# Side-chain changes in a minibinder against a stress-response A/B barrel protein

The target is a stress-response A/B barrel domain-containing protein from Herpotrichiellaceae.

Target sequence: MAPASLPPSPSPTPASTPEQEPTTLTSTSTSTSASISNSTSNPQPETITNPIIHIVHFRFYKHIPTSVRSSISRQFVALQTRCLHPVTRKPYIKSFTGGKDVSIENLHKGFHAAFVLEFESPEDRDWYVNSDPVHRGFGVDCLTGVVEDVMVVDFRRGEF

Starting binder sequence: EILEVEYDKDGYIIAHWLRMEKKNEDGEFVTVYNKETFIYDPKTGESELTSKDVKTEEELRALQ

Co-folded model of the target and the binder:
Amino acid sequence: MAPASLPPSPSPTPASTPEQEPTTLTSTSTSTSASISNSTSNPQPETITNPIIHIVHFRFYKHIPTSVRSSISRQFVALQTRCLHPVTRKPYIKSFTGGKDVSIENLHKGFHAAFVLEFESPEDRDWYVNSDPVHRGFGVDCLTGVVEDVMVVDFRRGEF
Amino acid sequence: EILEVEYDKDGYIIAHWLRMEKKNEDGEFVTVYNKETFIYDPKTGESELTSKDVKTEEELRALQ
Repeated sequence: MAPASLPPSPSPTPASTPEQEPTTLTSTSTSTSASISNSTSNPQPETITNPIIHIVHFRFYKHIPTSVRSSISRQFVALQTRCLHPVTRKPYIKSFTGGKDVSIENLHKGFHAAFVLEFESPEDRDWYVNSDPVHRGFGVDCLTGVVEDVMVVDFRRGEF
Repeated sequence: EILEVEYDKDGYIIAHWLRMEKKNEDGEFVTVYNKETFIYDPKTGESELTSKDVKTEEELRALQ
């Protein structure tokens, strides 16, 4: 039986060519499209901007496959839309991002994924951690038996 | 995943209709459907969540 030919790779990674003409190609896209916001003239009360940055790391059990790790991670980020403030009844997690570890220094201590949440206030962070039934349900339903360990660090910007 | 959001007459969210993946008792990750309902007591300011997992979207639609 003759071996089947390899399927073509559809990844169009152009091979680098060392024989390029001397082209004065400069990065011309230097215009930041970020419009300057008008927040500079807004002297809101000092306490309105008391954010807490909430850093969460997951270490999954070894037997948990990558597809499950991804699903759990995406469901964790989705809490941003599901968690509702008990008074305003609206989403209250100001930002929620995360991803799998891509560090290169071998300093990850076994943690596979990290997430960064921002709360507008310590009160919102306290309620999320202690009381939010959506958050509690996620821990019970999705983390038990899947995530071996969680590491959490909370900080305010610039406080050392 | 949020499939649908329910609002009351004042525009507050009262339910999410969800498709989720959860680990079952056998250790398998399975798709479940869920309606999580937020119950607010305006006299106390408290909120509670009720929910029930079902296996199919058809069963989910029958919950309320």

All structures and binding effects here are computed estimates, presumably reasonable but not measured.

## 1. Glu21Asp/Lys22Asn

On binder strand 2, Glu21 hydrogen-bonds to target Ser71 and, through backbone, to Gln75, while binder Lys22 forms a salt bridge with target Asp141. In the prediction, Glu21Asp/Lys22Asn appears strongly detrimental to binding. No reliable pose emerges. Aspartate may fall short of the serine and asparagine lacks lysine's charge, so either could be responsible. The starting sequence remains the working design.

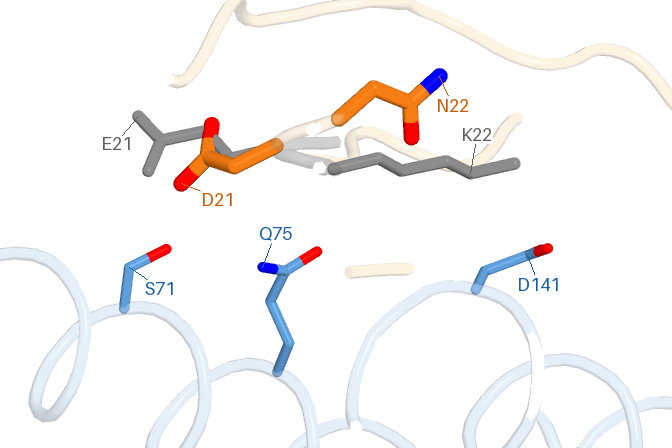
Glu21Asp/Lys22Asn, with old side chains gray, new ones orange, and target Ser71, Gln75 and Asp141 blue. In every panel, a dashed line is a polar contact in that particular model; the description keeps to bonds found in a majority of the models.

## 2. Tyr40Glu

Tyr40, on binder strand 3, rests against target Arg89. The Tyr40Glu substitution reduces predicted affinity. Glutamate only grazes the arginine, and the binder shifts, gaining contacts with target Thr88 and Arg89 elsewhere. A broad ring apparently serves better here than an opposite charge, and Tyr40 stays.

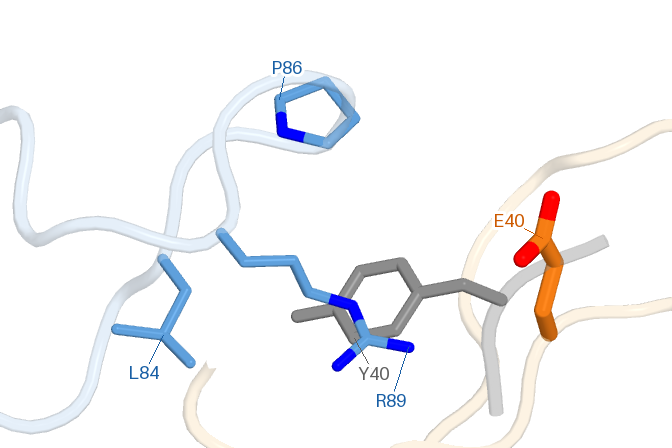
Tyr40Glu beside target Leu84, Pro86 and Arg89.

## 3. Ile2Gln/Glu21Gln

Ile2, on binder strand 1, lies against target Arg82, and binder Glu21 bonds to target Ser71 and Gln75. Applied together, these changes are predicted to be highly detrimental, and neither is kept. The candidate cannot be placed with confidence. Polar glutamine may cover the arginine's hydrocarbon stem poorly, though the two effects are not separated.

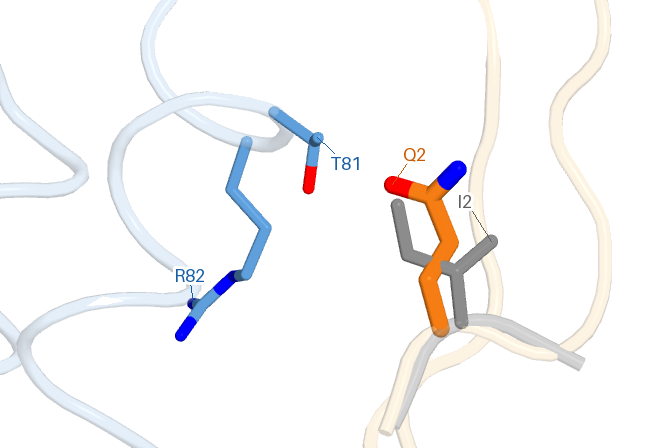
Ile2Gln beside target Thr81 and Arg82.

## 4. Ile2Val/Asp8Lys

This candidate shortens binder Ile2, which contacts target Arg82, and reverses the charge of binder loop residue Asp8, which brushes target Arg89. Its predicted affinity decreases sharply, so it is set aside. The binding mode becomes uncertain, perhaps through lost packing, repulsion between lysine and arginine, or both.

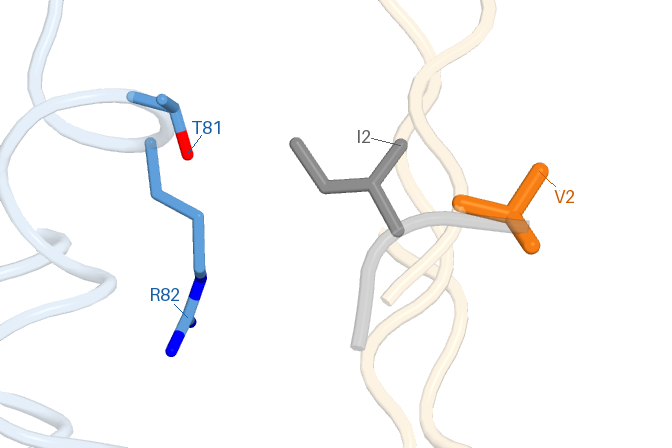
Ile2Val with target Thr81 and Arg82.

## 5. Met20Lys

Met20, on binder strand 2, only skims target Gln75 and Arg82. In the Met20Lys variant, the modelled hold on the target is much weaker. No dependable pose remains, plausibly because a positive charge now sits near the arginine. The working design keeps methionine.

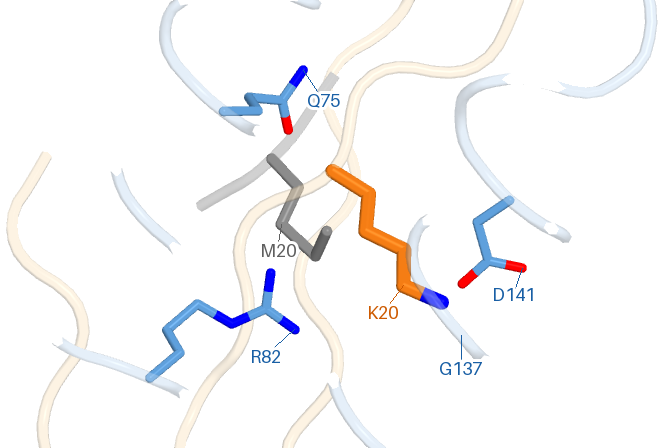
Met20Lys among target Gln75, Arg82, Gly137 and Asp141.

## 6. His16Asp

His16, also on binder strand 2, leans on target Arg82 and Leu84. Predicted binding deteriorates greatly after His16Asp, which is dropped. The complex has no trustworthy arrangement. Although aspartate could attract arginine, it probably cannot replace the ring's packing surface.

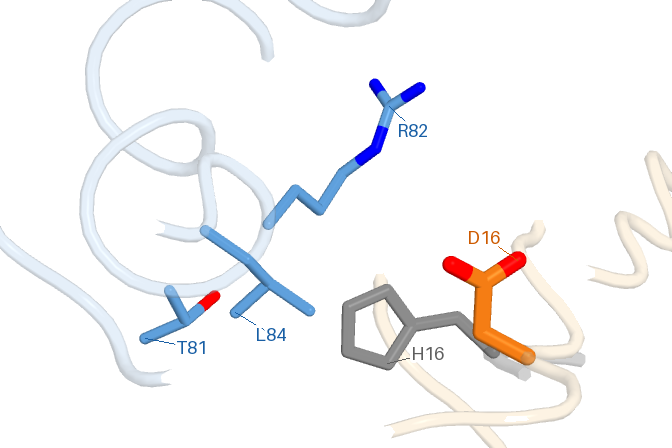
His16Asp near target Thr81, Arg82 and Leu84.

## 7. Phe29Met

Phe29, on binder strand 3, covers the target's hydrophobic Val68, Ile72 and Val146. Phe29Met appears severely detrimental to computed binding. The binder's placement becomes doubtful, suggesting that this patch needs a rigid, flat ring more than a flexible nonpolar chain. Phe29 is retained.

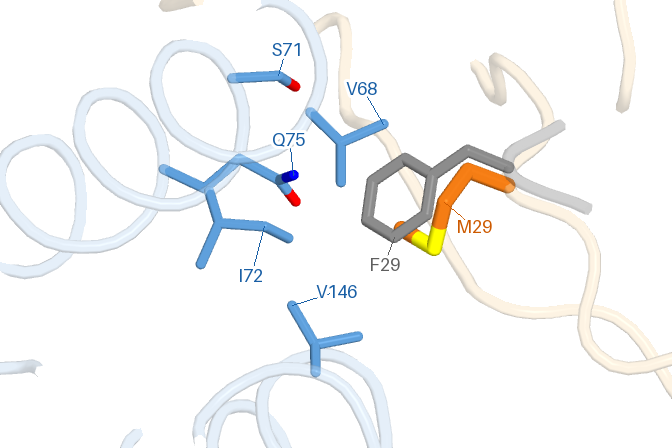
Phe29Met with target Val68, Ser71, Ile72, Gln75 and Val146.

## 8. Glu21Gln/Tyr40Gln

Binder Glu21 bonds to target Ser71 and Gln75, while binder Tyr40 meets target Arg89. The double substitution reduces expected affinity and is not adopted. Gln21 keeps only the backbone bond to Gln75, and Gln40 scarcely reaches target Pro86 and Arg89. Either loss could outweigh the contacts that the shifted binder gains through its Tyr12 and Ile13.

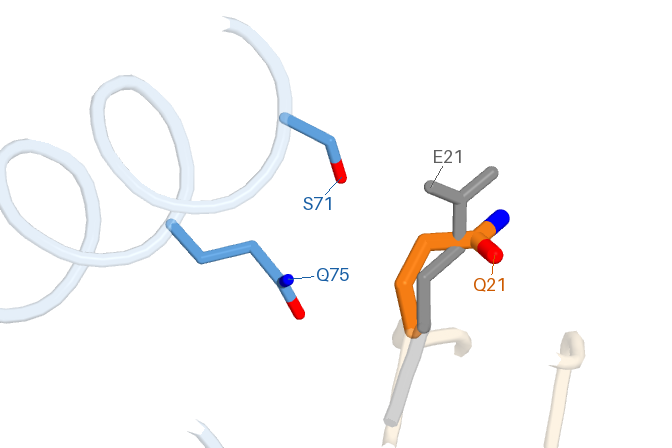
Glu21Gln beside target Ser71 and Gln75.

## 9. Lys22Tyr/Phe29Met

Binder Lys22 pairs with target Asp141, and binder Phe29 sits on target Val68, Ile72 and Val146. Changing both is predicted to be very detrimental, so the working design stands. No convincing pose is found. Tyrosine cannot form the salt bridge, but Phe29Met alone carries a large penalty, leaving the effect of Lys22Tyr unknown.

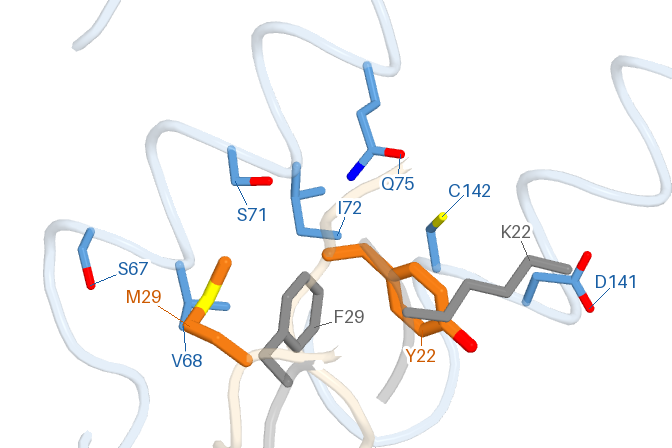
Lys22Tyr/Phe29Met with target Val68, Ile72, Gln75 and Asp141.

## 10. Tyr12Asn

Tyr12, in a binder loop, lies against target Arg89. The Tyr12Asn variant's predicted affinity is roughly maintained. The pose shifts, and asparagine still contacts the arginine, so this ring seems dispensable. Without a clear gain, the change is not carried forward.

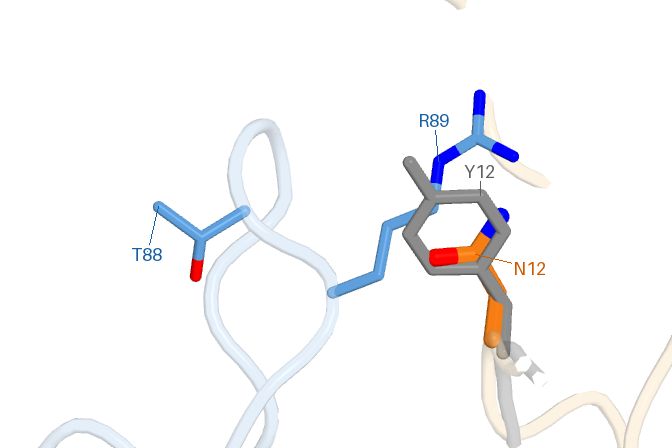
Tyr12Asn next to target Thr88 and Arg89.

## 11. Ser47Leu/Leu49Met

On binder strand 4, Ser47 makes glancing contact with target Pro86 and Trp127, and binder Leu49 covers target Pro133 and Val134. With Ser47Leu/Leu49Met, the modelled hold is stronger. In a shifted pose, Leu47 nestles against target Leu84 and Pro86, while Met49 keeps its predecessor's partners. Added nonpolar packing is a likely reason, although neither change is tested alone. Both enter the working design.

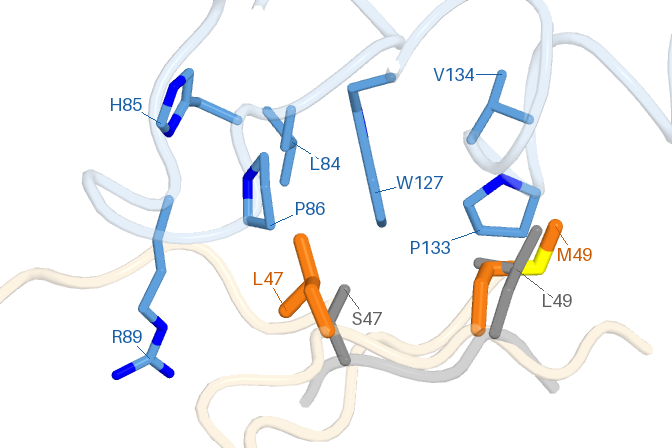
Ser47Leu/Leu49Met among target Leu84, Pro86, Trp127, Pro133 and Val134.

## 12. Lys23Phe

Lys23, on binder strand 2, hardly engages target Thr144 and Gly145. Predicted binding improves after Lys23Phe. The ring settles against target Ile64, Val68 and Val146, probably burying hydrophobic surface that lysine suits poorly. Binder Phe29 trades target Val146 for Ser71, and binder Leu47 reaches target Trp127. The change is carried forward.

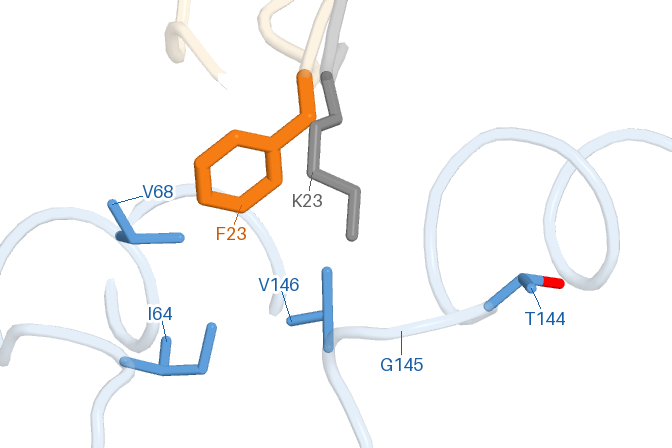
Lys23Phe with target Ile64, Val68, Thr144, Gly145 and Val146.

## 13. Trp17Leu/Glu48Ser

Binder Trp17, on strand 2, has no persistent target contact, and binder Glu48, on strand 4, just brushes target Pro133. Trp17Leu/Glu48Ser appears beneficial to computed binding. The new residues engage the target no more than the old, and binder Leu47 loses target Trp127, so the contacts do not explain the gain. Both changes join the working design.

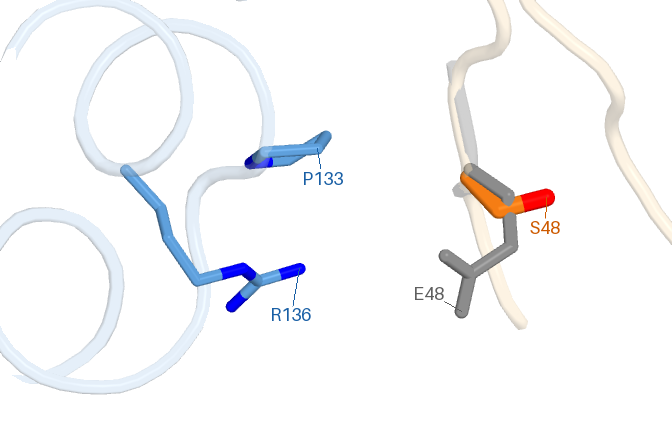
Glu48Ser near target Pro133 and Arg136.

## 14. Phe38Pro

Phe38, on binder strand 3, spans target Leu84 and Val134. The Phe38Pro substitution lowers predicted affinity and is discarded. Proline reaches only Leu84 and, lacking a backbone NH, may also disturb the strand. Extra packing by binder His16, Tyr40 and Leu47 apparently does not compensate.

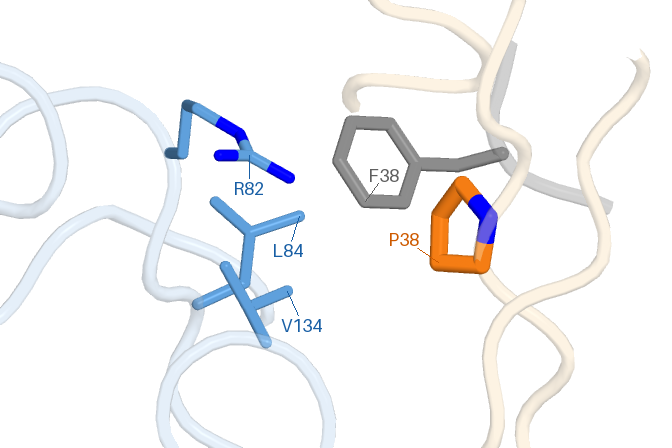
Phe38Pro beside target Arg82, Leu84 and Val134.

## 15. His16Leu/Met20Ile

In the working design, His16 rests on target Arg82, and binder Met20 lightly touches target Gln75, Arg82 and Cys142. His16Leu/Met20Ile is predicted to be highly detrimental and is not kept. Leu16 still meets the arginine, while Ile20 grazes only the glutamine. These modest contact differences do not account for so large a drop.

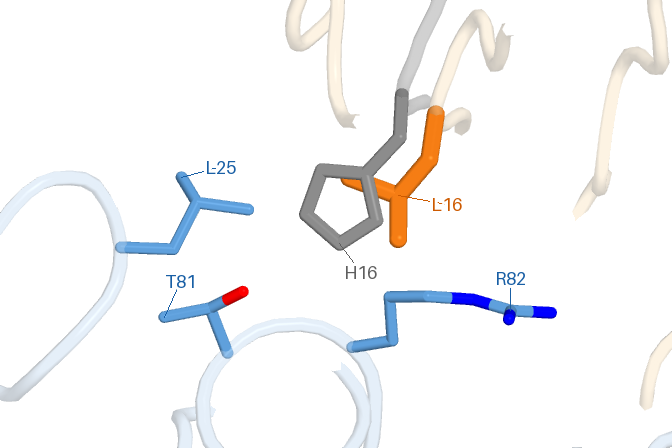
His16Leu with target Leu25, Thr81 and Arg82.

## 16. Asp8Glu/Phe23Ile

Binder Asp8 skims target Arg89, and binder Phe23 covers target Ile64, Val68 and Val146. The candidate's expected affinity falls steeply. Its position on the target is unresolved. Shorter, branched isoleucine may fail to span the ring's patch, though Asp8Glu could contribute. Neither is adopted.

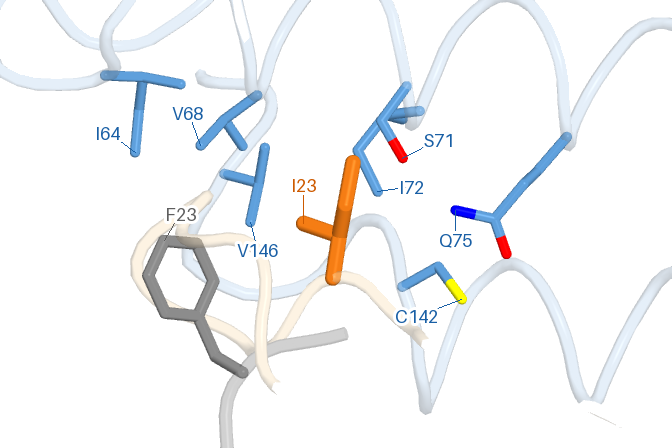
Phe23Ile among target Ile64, Val68, Ile72 and Val146.

## 17. Glu36Arg

Glu36, on binder strand 3, forms a salt bridge with target Arg82. In the Glu36Arg variant, the predicted hold is weaker. The new arginine pairs with target Asp141, and binder Leu47 regains target Trp127, but a positive charge now lies close to Arg82. Exchanging attraction for repulsion likely outweighs those gains, and Glu36 stays.

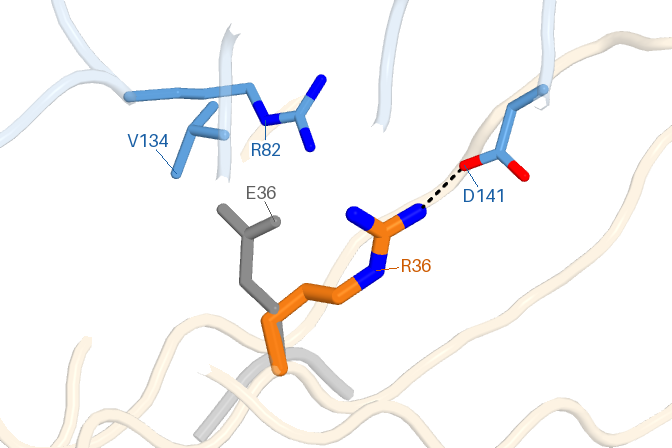
Glu36Arg with target Arg82, Val134 and Asp141.

## 18. Glu21Leu/Glu36Asp

Binder Glu21 bonds to target Ser71 and Gln75, and binder Glu36 pairs with target Arg82. Computed binding deteriorates greatly after Glu21Leu/Glu36Asp, leaving the working design unchanged. The salt bridge and backbone bond survive, but the Ser71 bond disappears. Binder Phe23 leaves target Ile64 and Val68, and binder Phe29 leaves Ser71. These losses probably outweigh new contacts with target Arg82 and Asp141, though neither change can be singled out.

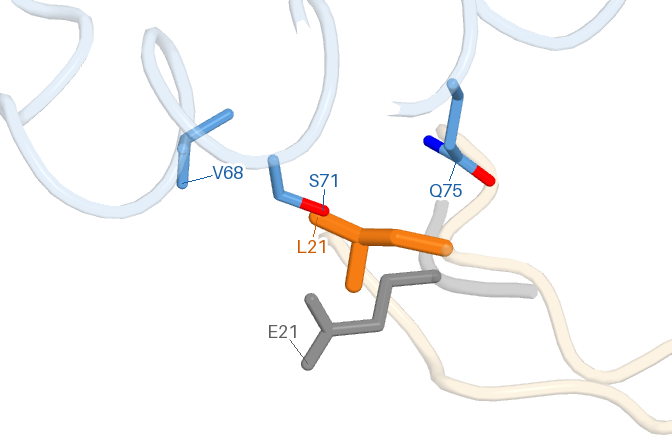
Glu21Leu near target Val68, Ser71 and Gln75.

## What the target wants from a binder

The best design overall is candidate 13, carrying Trp17Leu/Lys23Phe/Ser47Leu/Glu48Ser/Leu49Met. It is predicted to bind far better than the start, with a confidently modelled interface.

Final binder sequence: EILEVEYDKDGYIIAHLLRMEKFNEDGEFVTVYNKETFIYDPKTGELSMTSKDVKTEEELRALQ

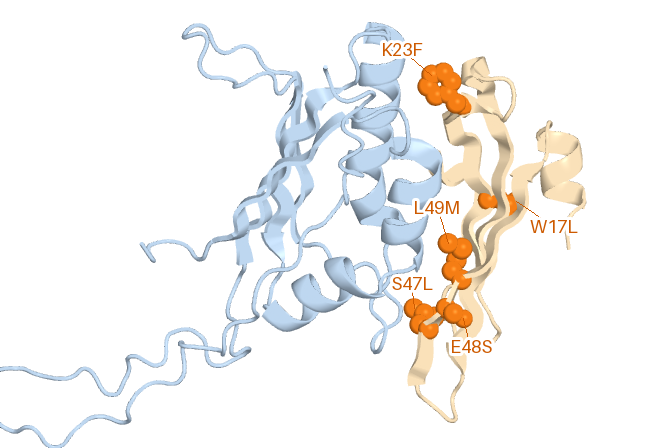
The final complex, with the target pale blue, the binder pale orange and side chains that differ from the start as orange spheres.

The predictions favor phenylalanines at binder positions 23 and 29, over the target's hydrophobic Ile64, Val68, Ile72 and Val146. They also favor nonpolar bulk from binder Phe38, Leu47 and Met49 across target Leu84, Pro86, Pro133 and Val134, although the changes at 47 and 49 are supported only as a pair.

Target Arg82 is best served by a negative charge at binder position 36, with packing from binder Ile2, His16 and Leu18. Beside target Arg89, the binder's Tyr40 ring seems to matter more than that of Tyr12. The favored design also keeps Glu21 bonded to target Ser71 and Gln75, and Lys22 paired with target Asp141, though neither position is varied alone.

The predictions argue against positive charge at binder positions 20 and 36, aspartate at 16, glutamate at 40, proline at 38, and giving up the rings at 23 and 29.